Client: The target is a carrier domain-containing protein.

Target sequence: MTTSTDLSHDRIKAVVVAALADVLDEPLADTGDDIRLFDDLNLDSTSVLGLLMNLEDSLRMEVDPDSLEQDHLATIGSLTEFVAATLRNG

Starting nanobody: EVQLVESGGGLVQPGGSLRLSCAASGFTFSKDSMSWVRQAPGKGLEWVADIIWGANATYYVDSVKGRFTISRDNAKKSLYLQMNSLRAEDTAVYYCARGVPVYRDLEDFDHRGQGTLVTVSS

This is the structural model for those sequences.
């Protein structure tokens, strides 16, 4: 039997969504894990640092910018997983 | 400087209700996610609830789900915890904190106040 919901994942995703909405200066219409940050949300690559700063503040974590790869920034889901992994290892 | 001041605690019988308040200053309250954590006598800190800014999403530890409600009033820079159907196991000092403590050591998390004592006793 497989559980479909991880409370920690849901809380991290909510923070990711809030950070994206702040950087984009608009609410997000769709927050599915498969939503692509650049292609679907039109995230500007120059806004990535601001996004990371928002995440660091909300979760009280530190992200090494050199550890962040393009695959991590692909979708809401992949960014959420990157943040979760960072928090587990910190 | 950041200040968080908790209030509203007290002695209450099982099944009773209390509303905790947290007055915040020294940061941009409306753009900061907030949480409640608690420490029962002789125990470590336990996360209770959080409220995510911008998304207005709220989350609760399973033991309080359906009984506690976290809320905020950005104009008053205040965070609240409405506690209903209180049980002896809810006896603790309650602290508000900035941020969302996921996979973090709560002893190192950013809570700054004295806390407010809730005692649930028959």
């Amino acid at each position: 039997m497989t559980t479909s919901t991880d409370l920690s994942h849901d809380r991290i995703k909510a923070v990711v969504v809030a950070a994206l909405a702040d950087v984009l200066d608009e609410p997000l219409a769709d927050t599915g894990d498969d939503i692509r940050l650049f292609d679907d949300l039109n995230l500007d690559s120059t806004s990535v640092l601001g996004l990371l700063m928002n995440l660091e503040d909300s979760l009280r974590m530190e992200v090494d910018p050199d550890s962040l790869e393009q695959d991590h920034l692909a979708t809401i889901g992949s960014l959420t997983e990157f943040v979760a992994a960072t928090l587990r290892n910190g | 400087e950041v200040q968080l001041v908790e209030s509203g605690g007290g002695l209450v019988q099982p099944g009773g209700s209390l509303r905790l308040s947290c007055a915040a200053s020294g940061f941009t309250f409306s753009k900061d996610s907030m949480s409640w954590v608690r420490q029962a006598p002789g125990k470590g800190l336990e996360w209770v609830a959080d409220i995510i800014w911008g998304a207005n999403a709220t989350y609760y530890v399973d033991s309080v789900k359906g009984r506690f409600t976290i809320s905020r009033d950005n104009a008053k820079k205040s965070l609240y915890l409405q506690m209903n159907s209180l049980r002896a196991e809810d006896t603790a000092v309650y602290y508000c904190a900035r941020g969302v403590p996921v996979y973090r050591d709560l002893e190192d998390f950013d809570h700054r106040g004295q806390g407010t004592l809730v005692t649930v006793s028959s």

Consultant: All structures and binding effects here are predicted by computation, not measured in a laboratory.

Client: The first round is V102L in CDR3, numbering sequentially along each chain. The binder's Val102 rests against the target's Ser8, Arg11 and Ile12. How does leucine fare?

Consultant: It is computed to be unfavorable, so the starting design remains the baseline. Leu102 keeps those contacts and also reaches the target's Leu87. The longer side chain may fit this helical surface less comfortably despite touching more of it.

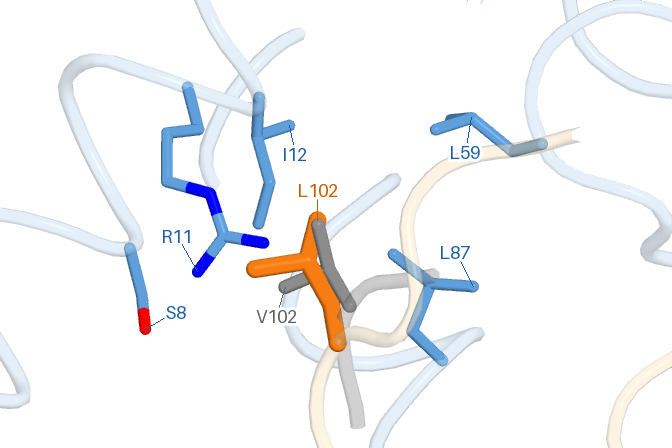
V102L beside the target's Ser8, Arg11, Ile12 and Leu87, with the old side chain gray, the new one orange and target residues blue. The close-ups each come from a single predicted structure, whose polar contacts are dashed; the discussion ignores those that don't recur across predictions.

Client: What about I52W in CDR2, where Ile52 lies against the target's Ala14 and Val15?

Consultant: That is computed to be strongly unfavorable, and Ile52 stays. No reliable binding arrangement emerges. Tryptophan's large, rigid rings probably need more room than this close approach to the helix allows.

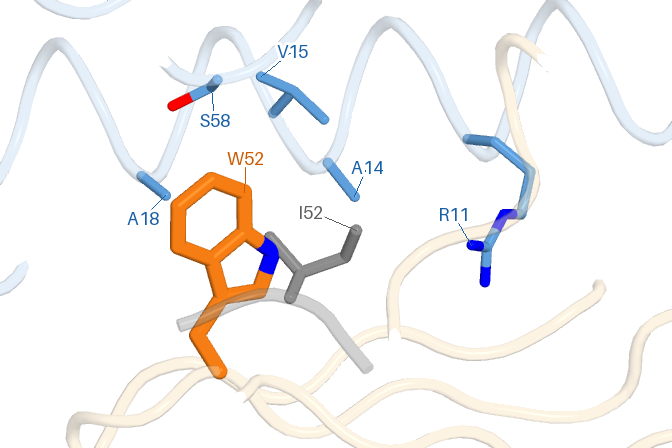
I52W with the target's Arg11, Ala14, Val15 and Ala18.

Client: In CDR3, Arg104 hydrogen-bonds to the backbone of the target's Arg60 and leans on its Leu87. What does R104N do?

Consultant: The effect is computed to be about neutral, and the baseline keeps arginine. Asn104 only grazes the target's Leu59, Arg60 and Leu87, which suggests that arginine's contacts bring little net benefit.

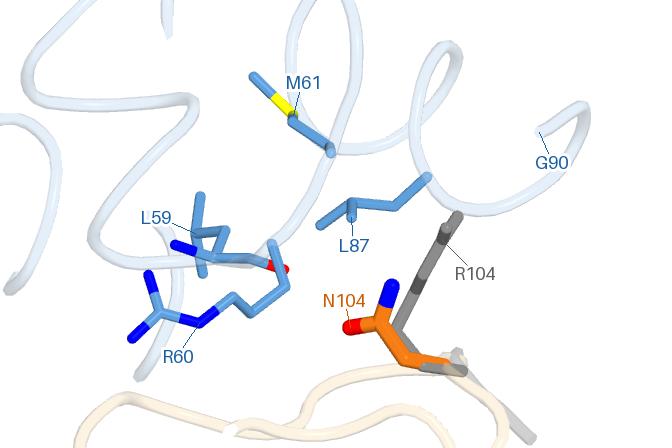
R104N with the target's Leu59, Arg60 and Leu87.

Client: Next is Y59E in CDR2. The binder's Tyr59 covers the target's Leu7, Asp10, Arg11 and Ala14, and hydrogen-bonds to the Asp10 backbone.

Consultant: Glutamate is computed to be highly unfavorable and is dropped. The nanobody can no longer be placed with confidence. Likely causes are the loss of a broad aromatic surface and a new negative charge near the target's Asp10.

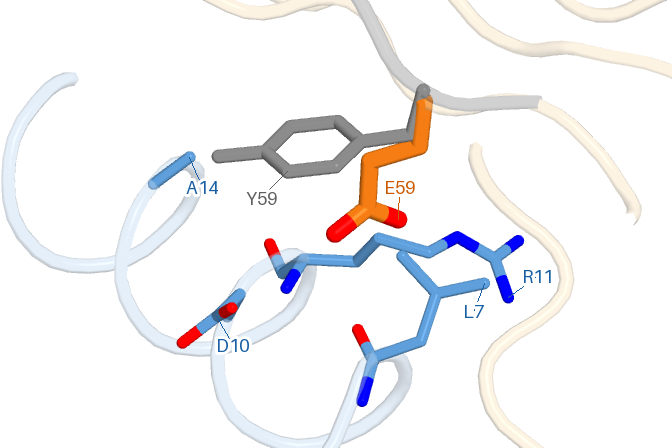
Y59E laid onto the baseline's pose, with the target's Leu7, Asp10, Arg11 and Ala14.

Client: And Y59D, replacing the same tyrosine on that stretch of target helix?

Consultant: This too is computed to be strongly unfavorable, so Tyr59 remains. The complex is again uncertain. Aspartate has glutamate's charge with less reach, so these two edits cannot separate the cost of losing the ring from that of adding an acid.

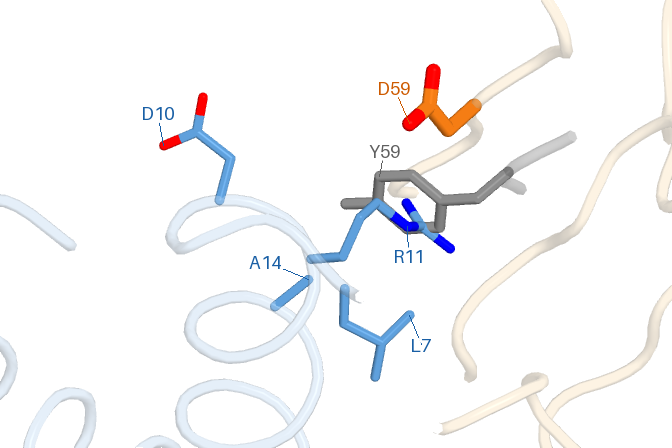
Y59D with the target's Leu7, Asp10, Arg11 and Ala14.

Client: Val100 in CDR3 touches the target's Arg11, Val15 and Leu59, and forms a backbone-to-backbone hydrogen bond with its Ser58. How does V100P turn out?

Consultant: It is computed to be very unfavorable, leaving the baseline unchanged. There is no dependable pose to inspect. Proline lacks an amide hydrogen and restricts the backbone, so it may disrupt the pairing with the target's Ser58 or reshape the loop.

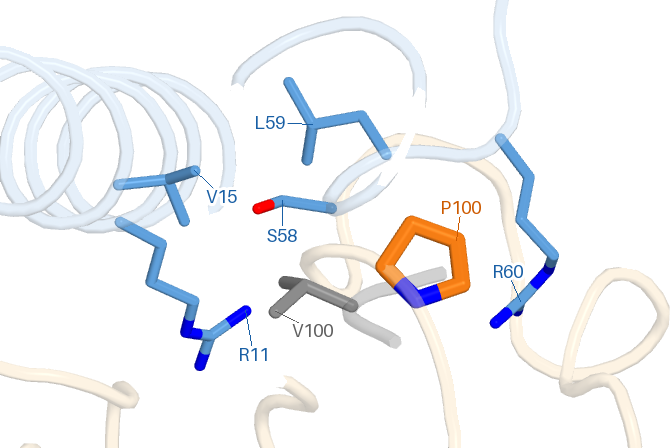
V100P with the target's Arg11, Val15, Ser58 and Leu59.

Client: The next round is A55E in CDR2. Ala55 has no consistent contact with the target.

Consultant: This edit is computed to be favorable and enters the baseline. Glu55 just brushes the target's Pro27, too slight a contact to explain the gain.

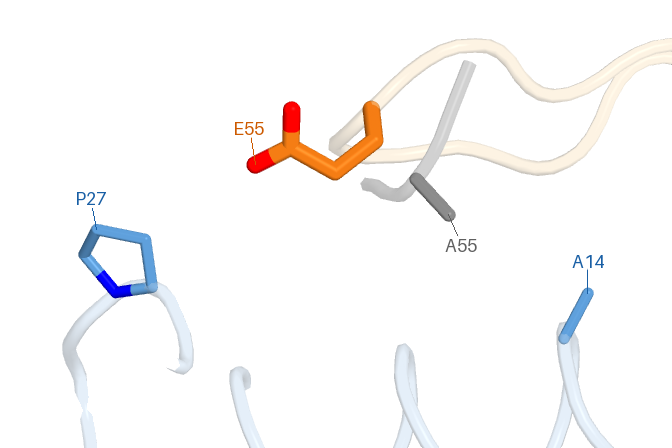
A55E with the target's Ala14 and Pro27.

Client: What happens with V102D, at the CDR3 valine that meets the target's Ser8, Arg11 and Ile12?

Consultant: The result is computed to be strongly unfavorable, and Val102 is kept. No convincing complex is predicted. Although aspartate could in principle pair with the target's Arg11, burying a charge beside its Ile12 probably costs more. Together with the leucine result, this points to a small, nonpolar site.

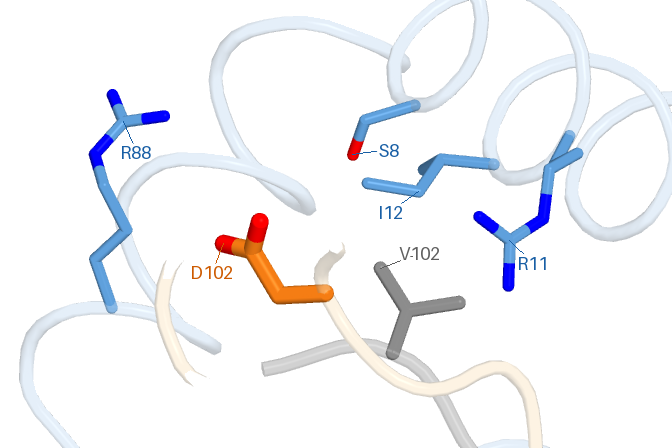
V102D with the target's Ser8, Arg11, Ile12 and Arg88.

Client: In the baseline, Trp53 of CDR2 sits against the target's Ala18 and Asp22. What about W53K?

Consultant: Lysine is computed to be favorable, and it is carried forward with Glu55. Lys53 still touches the target's Ala18, while forming a salt bridge with its Asp22 and a hydrogen bond to its Asn54. Lysine plausibly suits this mixed surface because its carbon chain can lie on the alanine while its charged tip reaches the polar partners.

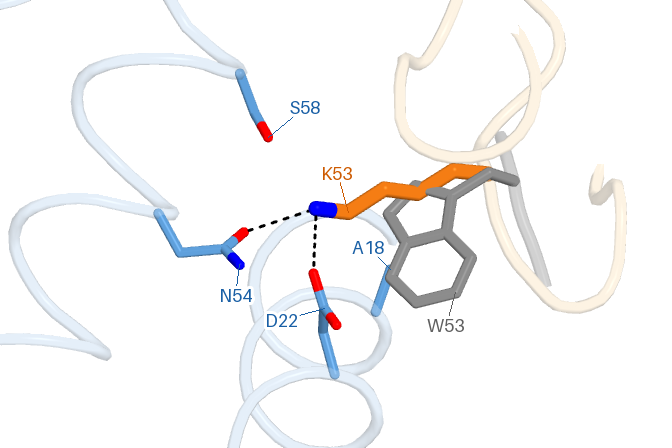
W53K with the target's Ala18, Asp22 and Asn54.

Client: Then comes E55G, removing the CDR2 glutamate that skims the target's Pro27.

Consultant: That is computed to make little difference, so Glu55 stays. Gly55 has no lasting target contact. Since glycine does about as well, the earlier gain over alanine seems not to depend on glutamate's charge or its touch on the target.

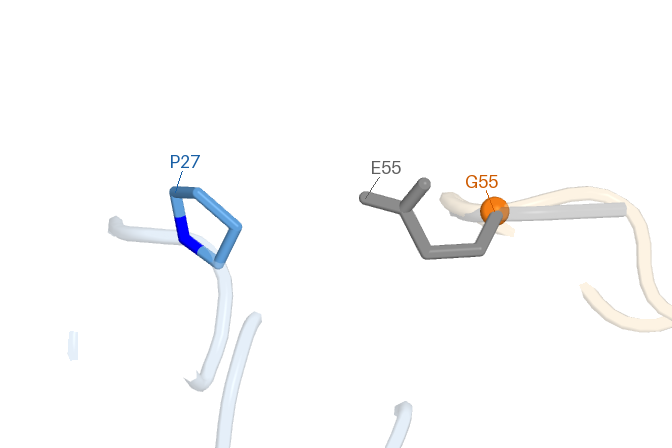
E55G with the target's Pro27.

Client: Tyr103 in CDR3 spans the target's Ser8, Ile12, Leu87 and Arg88. How does Y103V compare?

Consultant: Valine is computed to be unfavorable and is not adopted. Val103 makes only glancing contact with the target's Leu87, although the binder's Val102 now settles against that leucine. Valine appears too short to bridge the two target helices as the ring does.

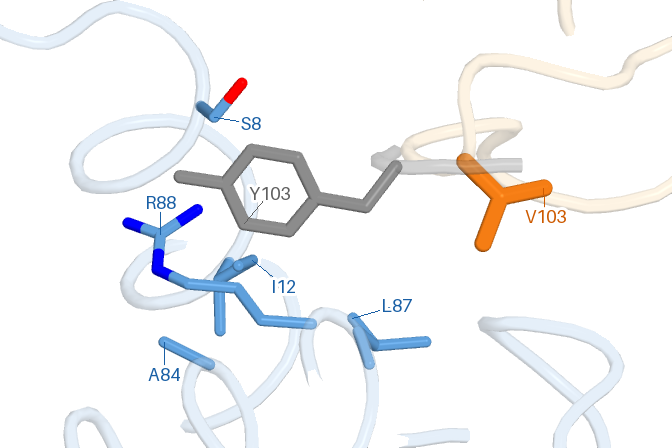
Y103V with the target's Ser8, Ile12, Leu87 and Arg88.

Client: What does V100P do with Glu55 and Lys53 in place? Here Val100 contacts the target's Val15 and Leu59 and keeps its backbone bond to Ser58.

Consultant: Again it is computed to be very unfavorable, and valine remains. The binding geometry is unresolved, and the CDR2 edits apparently cannot offset a constrained CDR3 backbone.

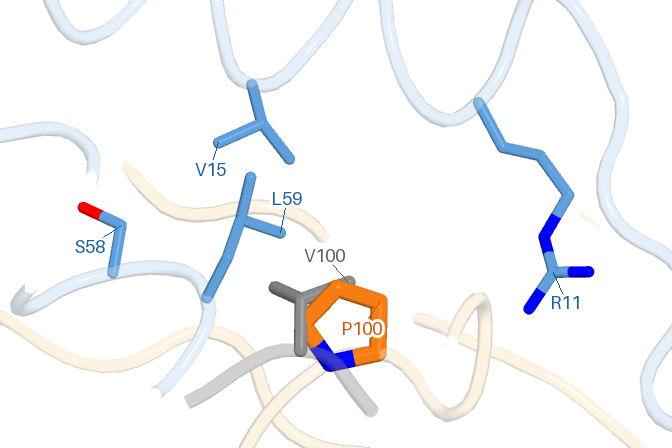
V100P near the target's Arg11, Val15, Ser58 and Leu59.

Client: In CDR1, Asp32 makes no regular contact with the target. What comes of D32S?

Consultant: The edit is computed to be favorable, so Ser32 joins Glu55 and Lys53 in the baseline. Serine has no regular target contact either, leaving the gain unexplained by contacts. An indirect effect on loop shape or local charge is possible.

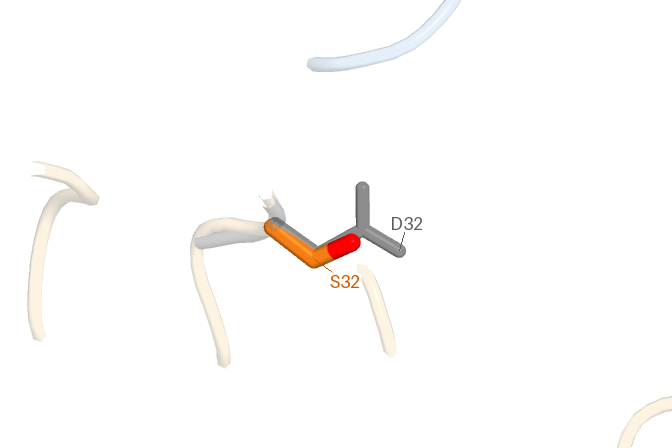
D32S, with no target residue close enough to be drawn.

Client: Next is Y103R. The binder's Tyr103 lies across the target's Ser8, Ile12, Leu87 and Arg88, and in this baseline also hydrogen-bonds to Arg88.

Consultant: Arginine is computed to be unfavorable, so tyrosine stays. Of those partners, Arg103 retains only Leu87. The binder's Val102 also picks up that leucine, while its Arg104 loses the hydrogen bond to the target's Arg60 backbone. With both a short and a long replacement falling behind, the flat aromatic shape seems to be what counts.

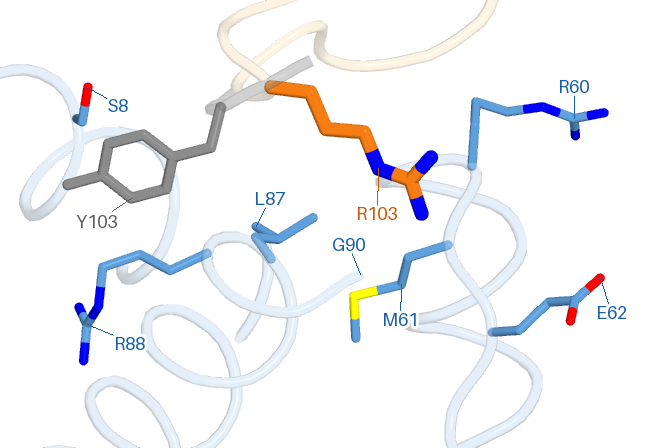
Y103R with the target's Ser8, Arg60, Leu87 and Arg88.

Client: Arg98 in CDR3 sits near another positive charge, the target's loop residue Arg60. What is the effect of R98Y?

Consultant: It is computed to be roughly neutral, and the baseline retains Arg98. Tyr98 lies against the target's Asp57 and Arg60, with a hydrogen bond to Asp57 and another from its own backbone to Arg60. The contacts do not explain why this brings no gain. Perhaps water already screens the two arginines and competes with the new bonds.

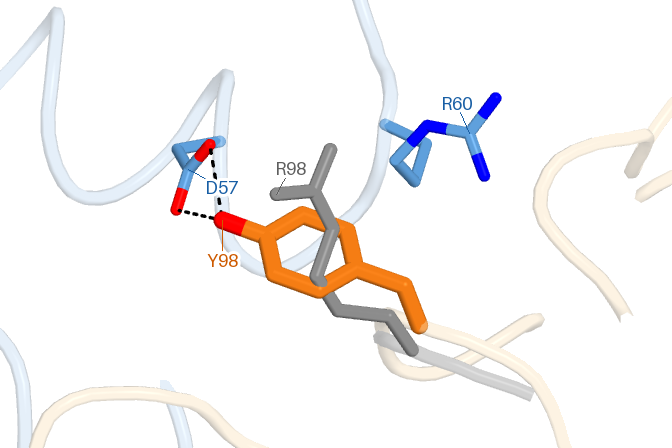
R98Y with the target's Asp57 and Arg60.

Client: And V100P on the baseline that includes Ser32? Val100 still meets the target's Val15 and Leu59 and pairs with the Ser58 backbone.

Consultant: Once more, proline is computed to be strongly unfavorable and is left out. No trustworthy pose results. The same outcome on three baselines suggests a local problem with proline, though it does not show that only valine would fit.

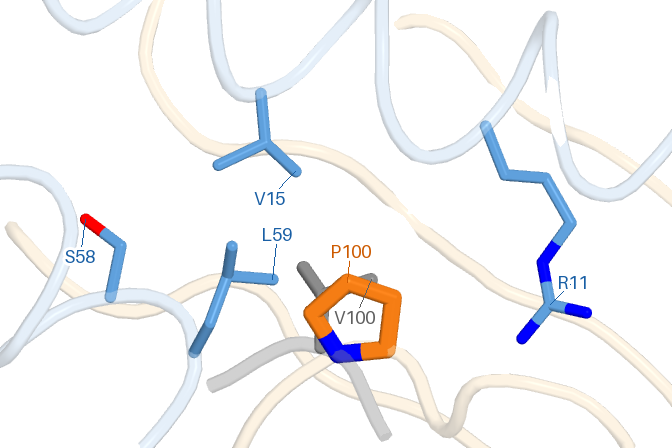
V100P alongside the target's Arg11, Val15, Ser58 and Leu59.

Client: How about I52R, at the CDR2 isoleucine resting on the target's Ala14 and Val15?

Consultant: This is computed to be highly unfavorable, and Ile52 is retained. The nanobody's placement becomes uncertain. Arginine, like tryptophan, is probably too large for the spot, and it also brings a charge to a nonpolar patch.

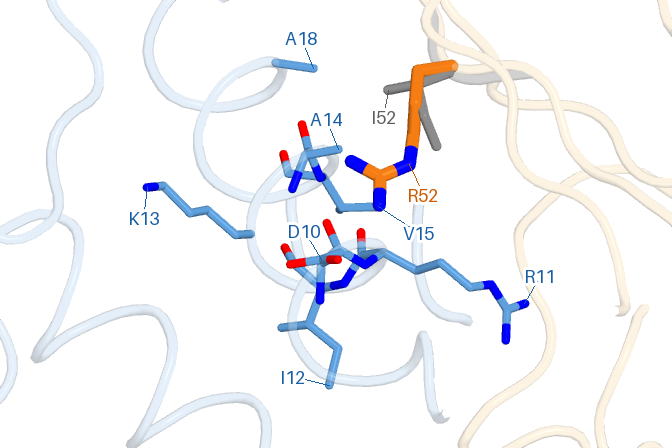
I52R laid onto the baseline's pose, with the target's Arg11, Ala14, Val15 and Ala18.

Client: Which design ranks best overall?

Consultant: The one carrying D32S, W53K and A55E. Together these edits are computed to be strongly favorable relative to the start, and the interface is predicted with confidence.

Final nanobody: EVQLVESGGGLVQPGGSLRLSCAASGFTFSKSSMSWVRQAPGKGLEWVADIIKGENATYYVDSVKGRFTISRDNAKKSLYLQMNSLRAEDTAVYYCARGVPVYRDLEDFDHRGQGTLVTVSS

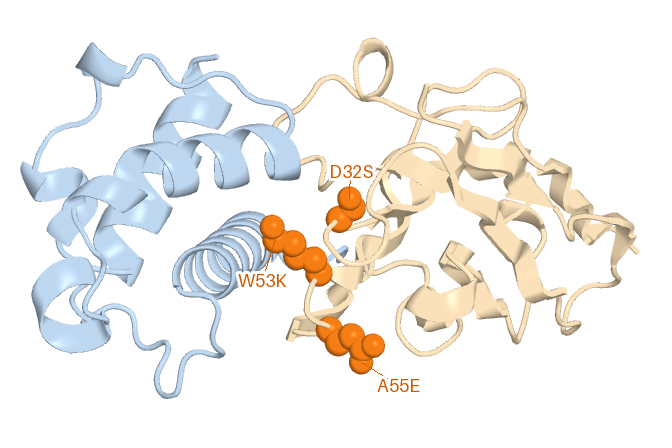
The whole final complex, with the target pale blue, the binder pale orange and the side chains from D32S, W53K and A55E as orange spheres.

Client: So what does this target want from a binder?

Consultant: The predictions favor closely fitted nonpolar side chains on its helices. That means compact ones at binder positions 52 and 102: isoleucine against the target's Ala14 and Val15, and valine beside its Ile12. It means broad tyrosine rings at binder positions 59 and 103, and at position 100 a residue such as valine whose backbone can pair with the target's Ser58.

Around that core, they favor lysine at binder position 53, joining Lys31 in salt bridges to the target's Asp22. The final model also pairs the binder's Asp50 with the target's Arg11, and the binder's Asp110 with the target's Arg60, though no edit tests either. On the binder, serine is preferred to aspartate at 32, glutamate and glycine do similarly at 55, and positions 98 and 104 each tolerate the replacement tried.

The predictions argue against bulky residues at 52, acids at 59, proline at 100, leucine or aspartate at 102, and giving up the ring at 103. Extra contacts alone are no assurance of better predicted binding.